The starting design was a helical minibinder of 92 residues, which laid its first and third helices against a Fis family transcriptional regulator from Paraburkholderia youngii.

Target: MSQTMDALNHAALHRALLVPVSRLTGLTRKAQEKRIAFGLTAAGNCGTCLRRNCVSNHQSSMARTIPFYTSPQAVRARRSKTLLLPMPRAQADELSLQVHIALDAMRRVQGNLNAAQTLCQAMIVVGLLAEAGYGSATVDQMQDAEEVIGSAFDRGRDTGVWMLDDDGFAQFATIVSTYDHQLRRAPVAAIADASDRLDRFRAGETFEQTARRRA

Starting binder: MEEFDFSGLSRSDLLNELYIEFKASSSILEQLEEALEEGDDEEAPELPDELIEFAERLDAFISRLSDDSSEFLISFVQKFYDRISRIIKRVE

Predicted complex (target, then binder):
């Protein structure tokens, strides 16, 4: 089976995810105010990824730990039986709510760079998990979503208005619904792997390169 | 308890309050669901007041979001409200 994510325009997605937040934090007080609606911490310029900084009381335990990054906790979870189980439902619900809030903001004048980046990262995770056999996303669906989010970034950078039109919203509602189902069904190990691949993609690798694990 | 008046909040503040409440209550709900599934029905767990209060606040959130035409977000939040309602019925 060919890799669905290899069909995407890597340069456009890298541009979307690597935009320096400092240019935008200097632009308006509205951008600062909107980051609270995103569920991010007060440090808005570091909220460009899916809750990498999620602080729970006991982030080190396996039950509380492991969406979207290759922390020491993620490594330990891969070694236990909990790696084969979905994440706790409460954690999946939190991640889903963050993405739902981002999508809602992007329907309105309340959208911002952080919301657009959250949607872009969710889209990438959806595609990576579908490639791994969890849920489904076609090449056409991913290419259409890429065009939608790429246009939103271009307009946001050019005009300061971060919005999806009705068609783009409908496409991302489908993406977010798939994301919701994947989070609740995919094993923790698969989600940790997709999160690692997203981080490596953000660091400049192609999706093909991220498919190779590092020891 | 309509003391959860959100009328003075910006939309950003409203959504932040929703996220905070959701985060605080979702693990309580999950623990309660697990206890009911392990299920010695004769030893039904106590229903926390916090979960009942959260259900009331969710109803207020949904009402406030309906005024702003947030159908997709409301659908997600409604599913969570429905989970809590089913638990309340099973424990009563």
């Amino acid at each position: 089976m060919s890799q669905t994510m290899d069909a995407l325009n890597h340069a456009a997605l890298h541009r979307a995810l690597l935009v320096p937040v400092s240019r935008l934090t200097g632009l308006t007080r509205k951008a600062q105010e909107k980051r609270i609606a995103f569920g991010l911490t007060a440090a808005g310029n570091c909220g460009t990824c899916l809750r990498r900084n999620c602080v729970s009381n006991h982030q080190s335990s396996m039950a509380r730990t492991i969406p979207f990054y290759t922390s020491p906790q993620a490594v330990r979870a891969r070694r236990s039986k909990t790696l084969l189980l979905p994440m706790p439902r409460a954690q999946a619900d939190e991640l889903s709510l963050q993405v739902h809030i981002a999508l809602d903001a992007m329907r309105r004048v309340q959208g911002n760079l952080n919301a657009a980046q959250t949607l872009c990262q969710a889209m990438i995770v959806v595609g990576l998990l579908a490639e791994a056999g969890y849920g489904s996303a076609t090449v056409d669906q991913m290419q259409d979503a890429e065009e939608v989010i790429g246009s939103a970034f271009d307009r946001g950078r050019d005009t300061g208005v971060w919005m999806l039109d009705d068609d783009g919203f409908a496409q991302f509602a489908t993406i977010v619904s798939t994301y919701d189902h994947q989070l609740r069904r995919a094993p923790v190990a698969a989600i940790a792997d997709a999160s690692d691949r997203l981080d490596r993609f953000r660091a400049g690798e192609t999706f093909e390169q991220t498919a190779r694990r590092r020891a | 308890m309509e003391e959860f008046d959100f009328s003075g909040l910006s939309r950003s503040d409203l959504l932040n309050e929703l996220y905070i409440e959701f985060k605080a209550s979702s693990s309580i709900l999950e623990q309660l669901e697990e206890a009911l599934e392990e299920g010695d029905d004769e030893e039904a767990p106590e229903l926390p007041d916090e979960l009942i209060e959260f259900a009331e606040r969710l109803d207020a959130f949904i009402s406030r979001l309906s005024d702003d035409s947030s159908e997709f977000l409301i659908s997600f939040v409604q599913k969570f409200y429905d989970r809590i309602s089913r638990i309340i019925k099973r424990v009563e």

From helix 1, the binder's R11, L15, Y19, F22, K23, S26 and E30 followed the target surface from Q110 back to P88. From helix 3, F72, L73 and F76 gathered around target H100, while R83 paired with target D93. All structures and changes in binding described here were computed, not measured. Each set of swaps was made on the best sequence so far, called the working design.

## Design 1: S27K

Once S27K was in the sequence, predicted affinity was higher. Both serine and lysine at this helix 1 position only grazed target A90, so the contacts did not explain the gain. This became the working design.

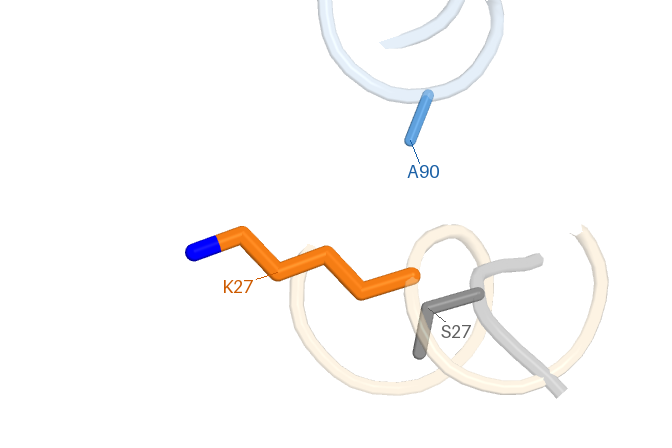
S27K beside target A90, with the old side chain gray, the new one orange and the target blue. Only one of the repeated predictions is pictured each time, with dashes for its possible hydrogen bonds; only those that persist from model to model count as bonds in the text.

## Design 2: D13E+F76Q+V77Y

Modelled binding with D13E+F76Q+V77Y worsened sharply. On helix 3, F76 had rested against target S96, L97 and H100, whereas glutamine kept only L97. The neighbouring Y77 met L97 more fully than valine had, and binder position 13 stayed out of contact. The binder shifted, and its K23 lost a salt bridge to target E94. Losing the ring at 76 probably contributed, though it was not tested alone here. The swaps were dropped.

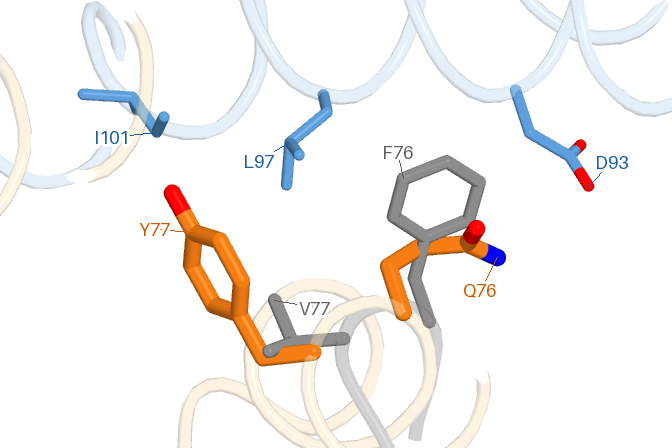
F76Q+V77Y near target D93, L97 and I101, with the old binder overlaid on the new pose.

## Design 3: F22Y+E30L+F76H

F22Y+E30L+F76H was evaluated, and the prediction was strongly unfavorable. The variant could not be placed reliably and was discarded. Previously, binder F22 had lain against target D93 and L97, and binder E30 had hydrogen-bonded to the backbone of target R89 and A90. A leucine side chain cannot make those bonds, but the more polar rings at 22 and 76 could also have been responsible.

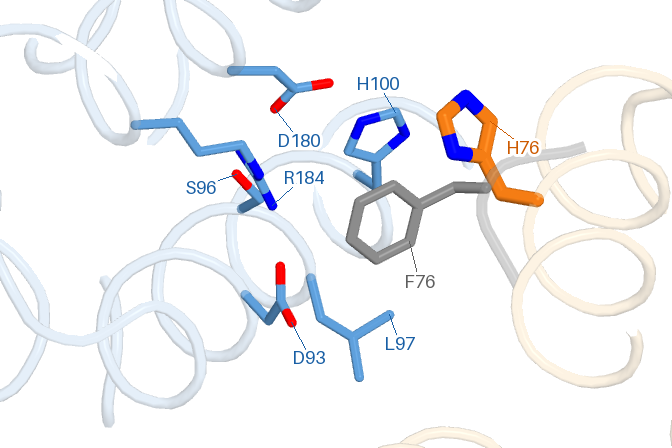
F76H laid onto the earlier pose, among target D93, S96, L97, H100, D180 and R184.

## Design 4: F72K

In the F72K variant, the computed interaction was greatly weakened. The helix 3 phenylalanine had nestled among target H100, L103, F169, A173 and V176. Lysine retained H100 and A173 and hydrogen-bonded to target S177, but the binder moved and helix 1 lost contacts. This largely hydrophobic pocket presumably suited a ring better than a charge, and F72 stayed.

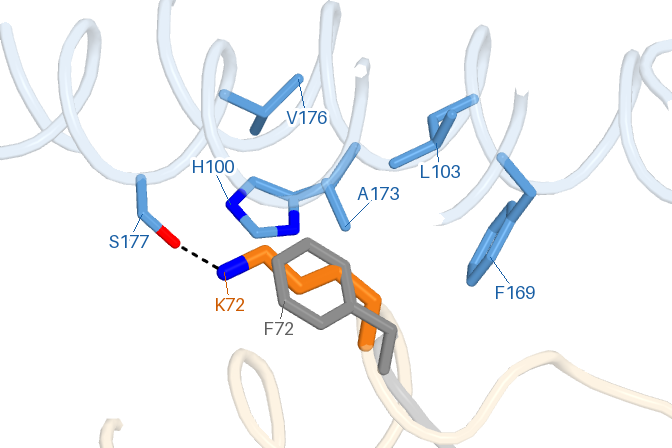
F72K among target H100, L103, F169, A173, V176 and S177.

## Design 5: D68S

With D68S, the complex was predicted to be about as stable as before. This loop position lost its backbone hydrogen bond to target R108, while binder R11 gained one to target Q110, perhaps in compensation. The swap was not kept.

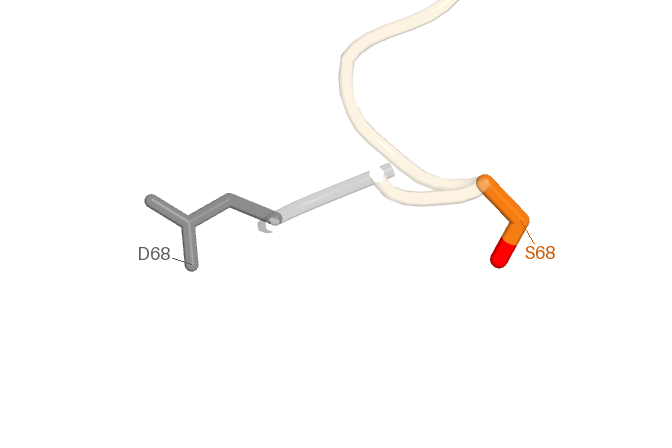
D68S, with the old binder overlaid on the new pose and no target residue close enough to draw.

## Design 6: L73W

Once L73W was in place, expected affinity was much lower. Leucine on helix 3 had fitted against target H100 and D104, and the variant had no dependable placement. The larger tryptophan may have crowded a closely fitting site. The working design kept L73.

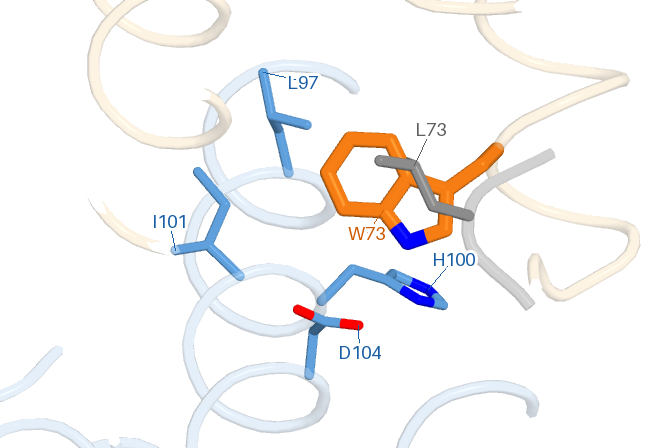
L73W with target L97, H100, I101 and D104.

## Design 7: Y19K+E30D+F76M

Predicted binding with Y19K+E30D+F76M fell steeply. Binder Y19 had lain across target E94, L97 and Q98, hydrogen-bonding to E94 and Q98. The swaps removed that ring and the one at 76, and shortened the acid at 30. With no trustworthy model of the new complex, the cause remained open, and the set was rejected.

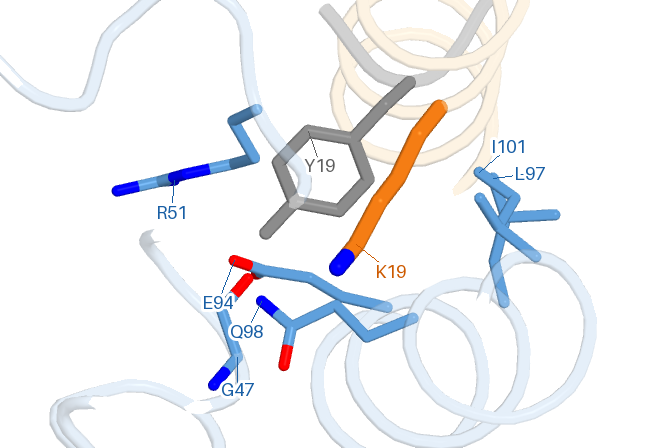
Y19K laid onto the earlier pose, near target G47, R51, E94, L97, Q98 and I101.

## Design 8: F22L+E30D

For F22L+E30D, the computed verdict was strongly unfavorable, and again the binder's position was uncertain. On helix 1, leucine may have covered target D93 and L97 less well than phenylalanine, and aspartate may have fallen short of the target backbone at R89 and A90. Neither swap was tested alone, and neither was kept.

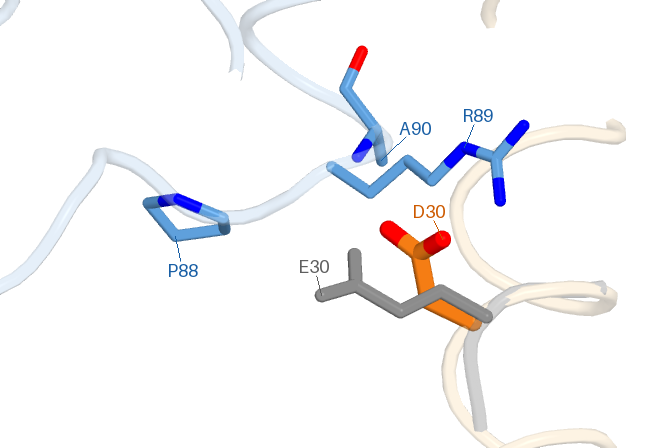
E30D laid onto the earlier pose, beside target P88, R89 and A90.

## Design 9: L15I+S26A+F76Y

In the L15I+S26A+F76Y variant, the modelled interaction was strengthened. Y76 preserved the ring's contacts with target S96, L97 and H100, and added hydrogen bonds to target R184 and the D93 backbone. On helix 1, I15 still met target I101, and A26 touched target D93 as well as A90, although E30 lost target P88. A hydroxyl reaching polar groups beyond the ring is a plausible explanation, but the credit could not be divided. All three swaps entered the working design.

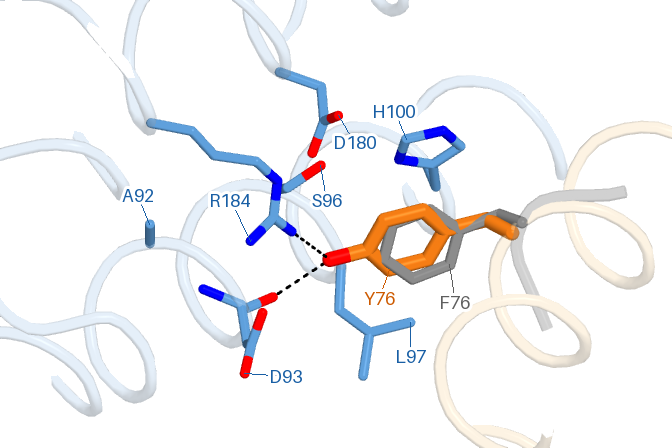
F76Y among target A92, D93, S96, L97, H100, D180 and R184.

## Design 10: R11E+D68Y

With R11E+D68Y, the complex was expected to be roughly as stable as before. Binder R11 had paired with target D104 while sitting near the like-charged R108. Glutamate instead paired with R108 and hydrogen-bonded to target Q110. In the shifted pose, the backbone of binder Y68 bonded to R108, while binder S70 lost R108 and the loop gained bonds to D104. The exchanges seemed to cancel, and the swaps were left behind.

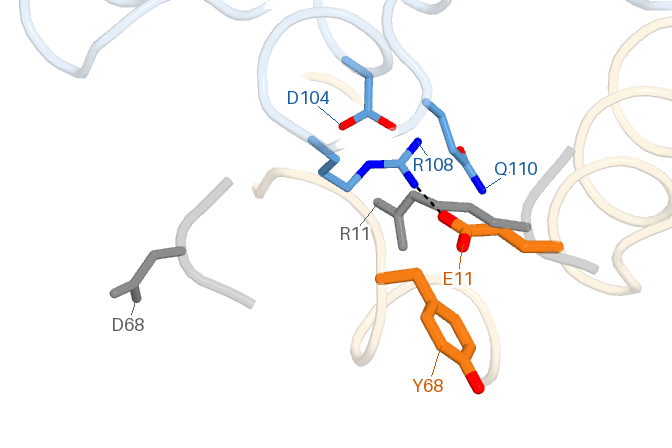
R11E+D68Y with target D104, R108 and Q110.

## Design 11: S12P+K23Y+E33Q

Once S12P+K23Y+E33Q was introduced, computed affinity was far lower. Helix 1 lost the salt bridges from K23 to target E94 and from E33 to target R89. The binder adopted a different pose, with Y23 against target F38 and L40 and its P12 backbone bonded to target N114. Lost charge pairs, or proline disturbing the helix, may have been the cause. The set was discarded.

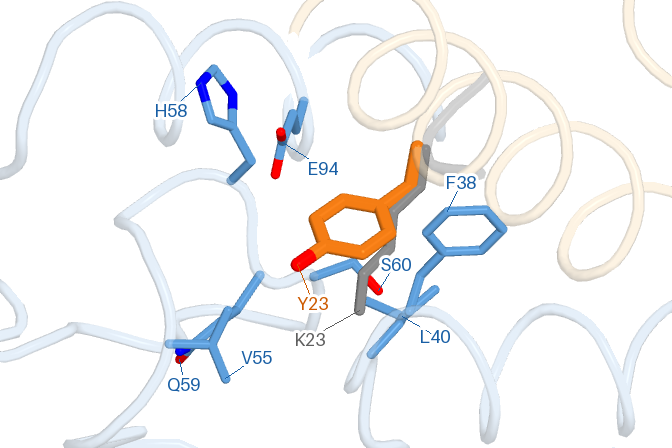
K23Y with target F38, L40, V55, H58, Q59, S60 and E94, the old binder overlaid on the new pose.

## Design 12: K79E

Binding with K79E was predicted to worsen. The helix 3 lysine had no lasting target contact, whereas glutamate formed a salt bridge with target R184. That did not account for the loss, a reminder that an added contact need not be a net gain. K79 stayed.

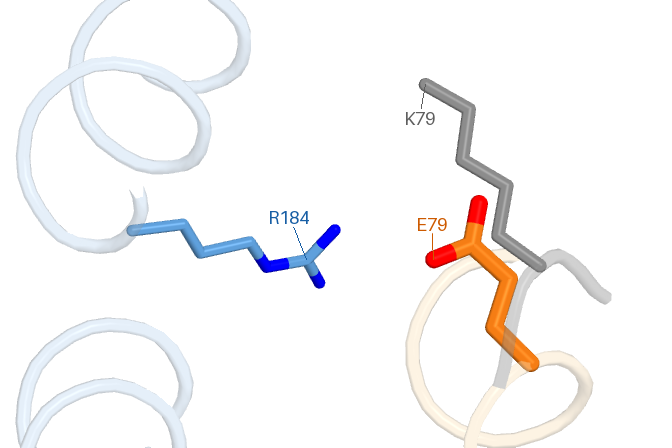
K79E beside target R184.

## Design 13: D13E+S70D

D13E+S70D was assessed, and the prediction was unfavorable. In the binder's loop, S70 had hydrogen-bonded to target D104 and R108. Aspartate gave up those bonds and put a negative charge beside D104. Since binder position 13 remained out of contact, the loop swap was the likelier cause. Neither was retained.

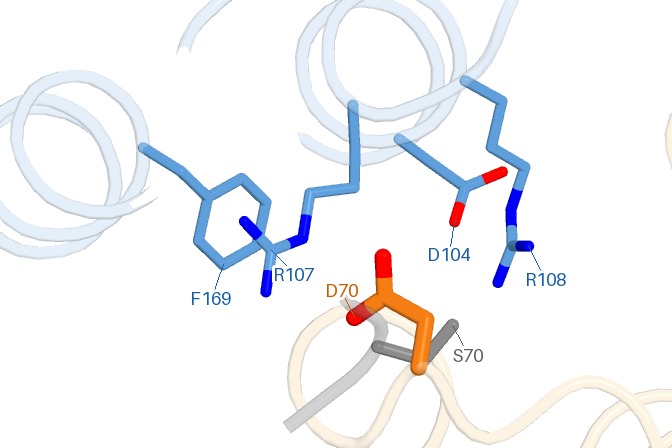
S70D near target D104, R107, R108 and F169.

## Design 14: R11H+P48A

In the R11H+P48A variant, the predicted interaction was strengthened. The pose shifted, and H11 replaced arginine's salt bridge to target D104 with a hydrogen bond, possibly also easing repulsion from target R108. Position 48 on helix 2 had no stable target contact before or after, though alanine might have steadied that helix. Their effects were not separated, and both joined the working design.

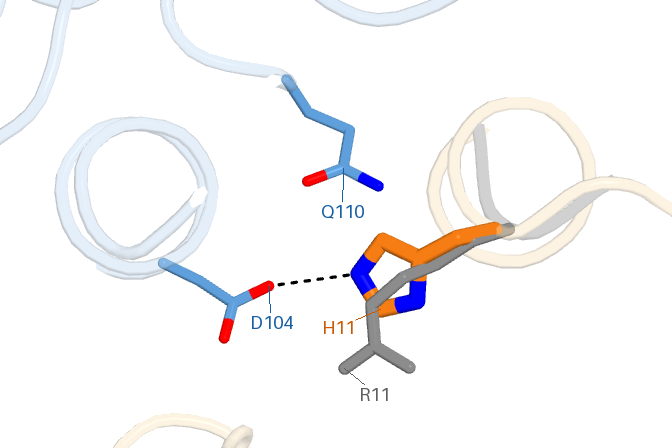
R11H near target D104 and Q110, with the old binder overlaid on the new pose.

## Design 15: A60E

With A60E, the modelled complex was about as stable as before. The pose shifted, but neither residue at this helix 2 position engaged the target consistently, which fits a neutral result. The working design kept A60.

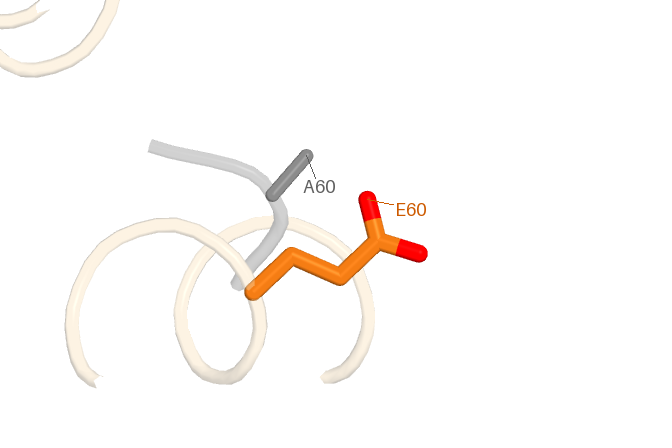
A60E, with no target residue close enough to draw.

## Design 16: Y76Q

Once Y76Q was in the sequence, predicted affinity was lower. Glutamine hydrogen-bonded to target S96 and D180 and still touched H100, but lost tyrosine's contact with L97 and its bond to the D93 backbone. As the binder moved, its Y19 also left target L97. This isolated swap suggested that polar contacts could not replace the ring, and Y76 stayed.

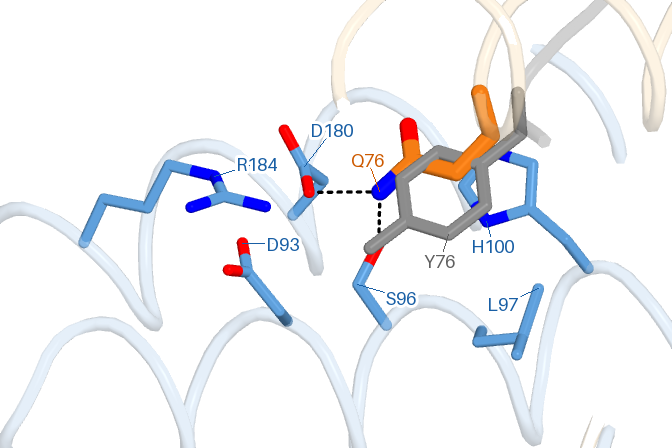
Y76Q among target D93, S96, L97, H100, D180 and R184.

## Design 17: M1A+N16Q+Y76E

Computed binding with M1A+N16Q+Y76E worsened greatly. Binder E76 paired with target R184 but sat near the acidic D180, and both it and binder Y19 lost target L97. In the shifted pose, binder position 16 moved from target T41 to G44, N45, C46 and L50, while position 1 remained uninvolved. Ring loss probably mattered again, although the other swaps may have contributed. None was kept.

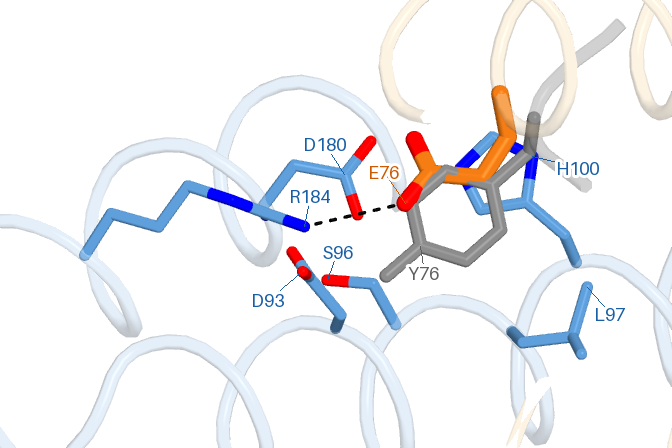
Y76E among target D93, S96, L97, H100, D180 and R184.

## The final design

The best overall was design 14, carrying R11H+L15I+S26A+S27K+P48A+F76Y. It was predicted to bind far better than the start, and its interface was modelled with confidence.

Final binder: MEEFDFSGLSHSDLINELYIEFKASAKILEQLEEALEEGDDEEAPELADELIEFAERLDAFISRLSDDSSEFLISYVQKFYDRISRIIKRVE

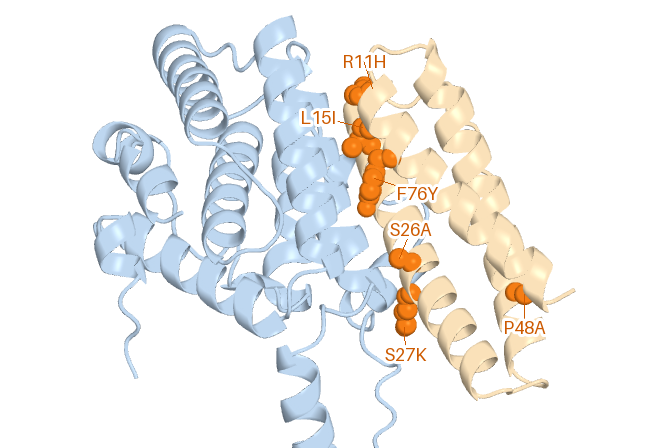
The final complex, with the target pale blue, the binder pale orange and side chains that differ from the start as orange spheres.

## What this target wants

The predictions favored aromatic side chains around target L97 and H100. The clearest evidence was for phenylalanine at binder position 72, filling a hydrophobic pocket, and a ring at 76, where tyrosine also offered hydrogen bonds. Between them, leucine suited position 73. Binder Y19 and F22 covered target L97, K23 paired with target E94, and E30 reached the target backbone at A90, though these four were changed only in combinations. Likewise, H11, I15 and A26 were favored only within groups, while K27 helped alone for no evident reason.

The predictions disfavored lysine at 72, tryptophan's bulk at 73, ring loss at 76 and glutamate at 79. Beside target D104, they leaned toward a neutral hydrogen-bonding residue at binder position 70 over an acid.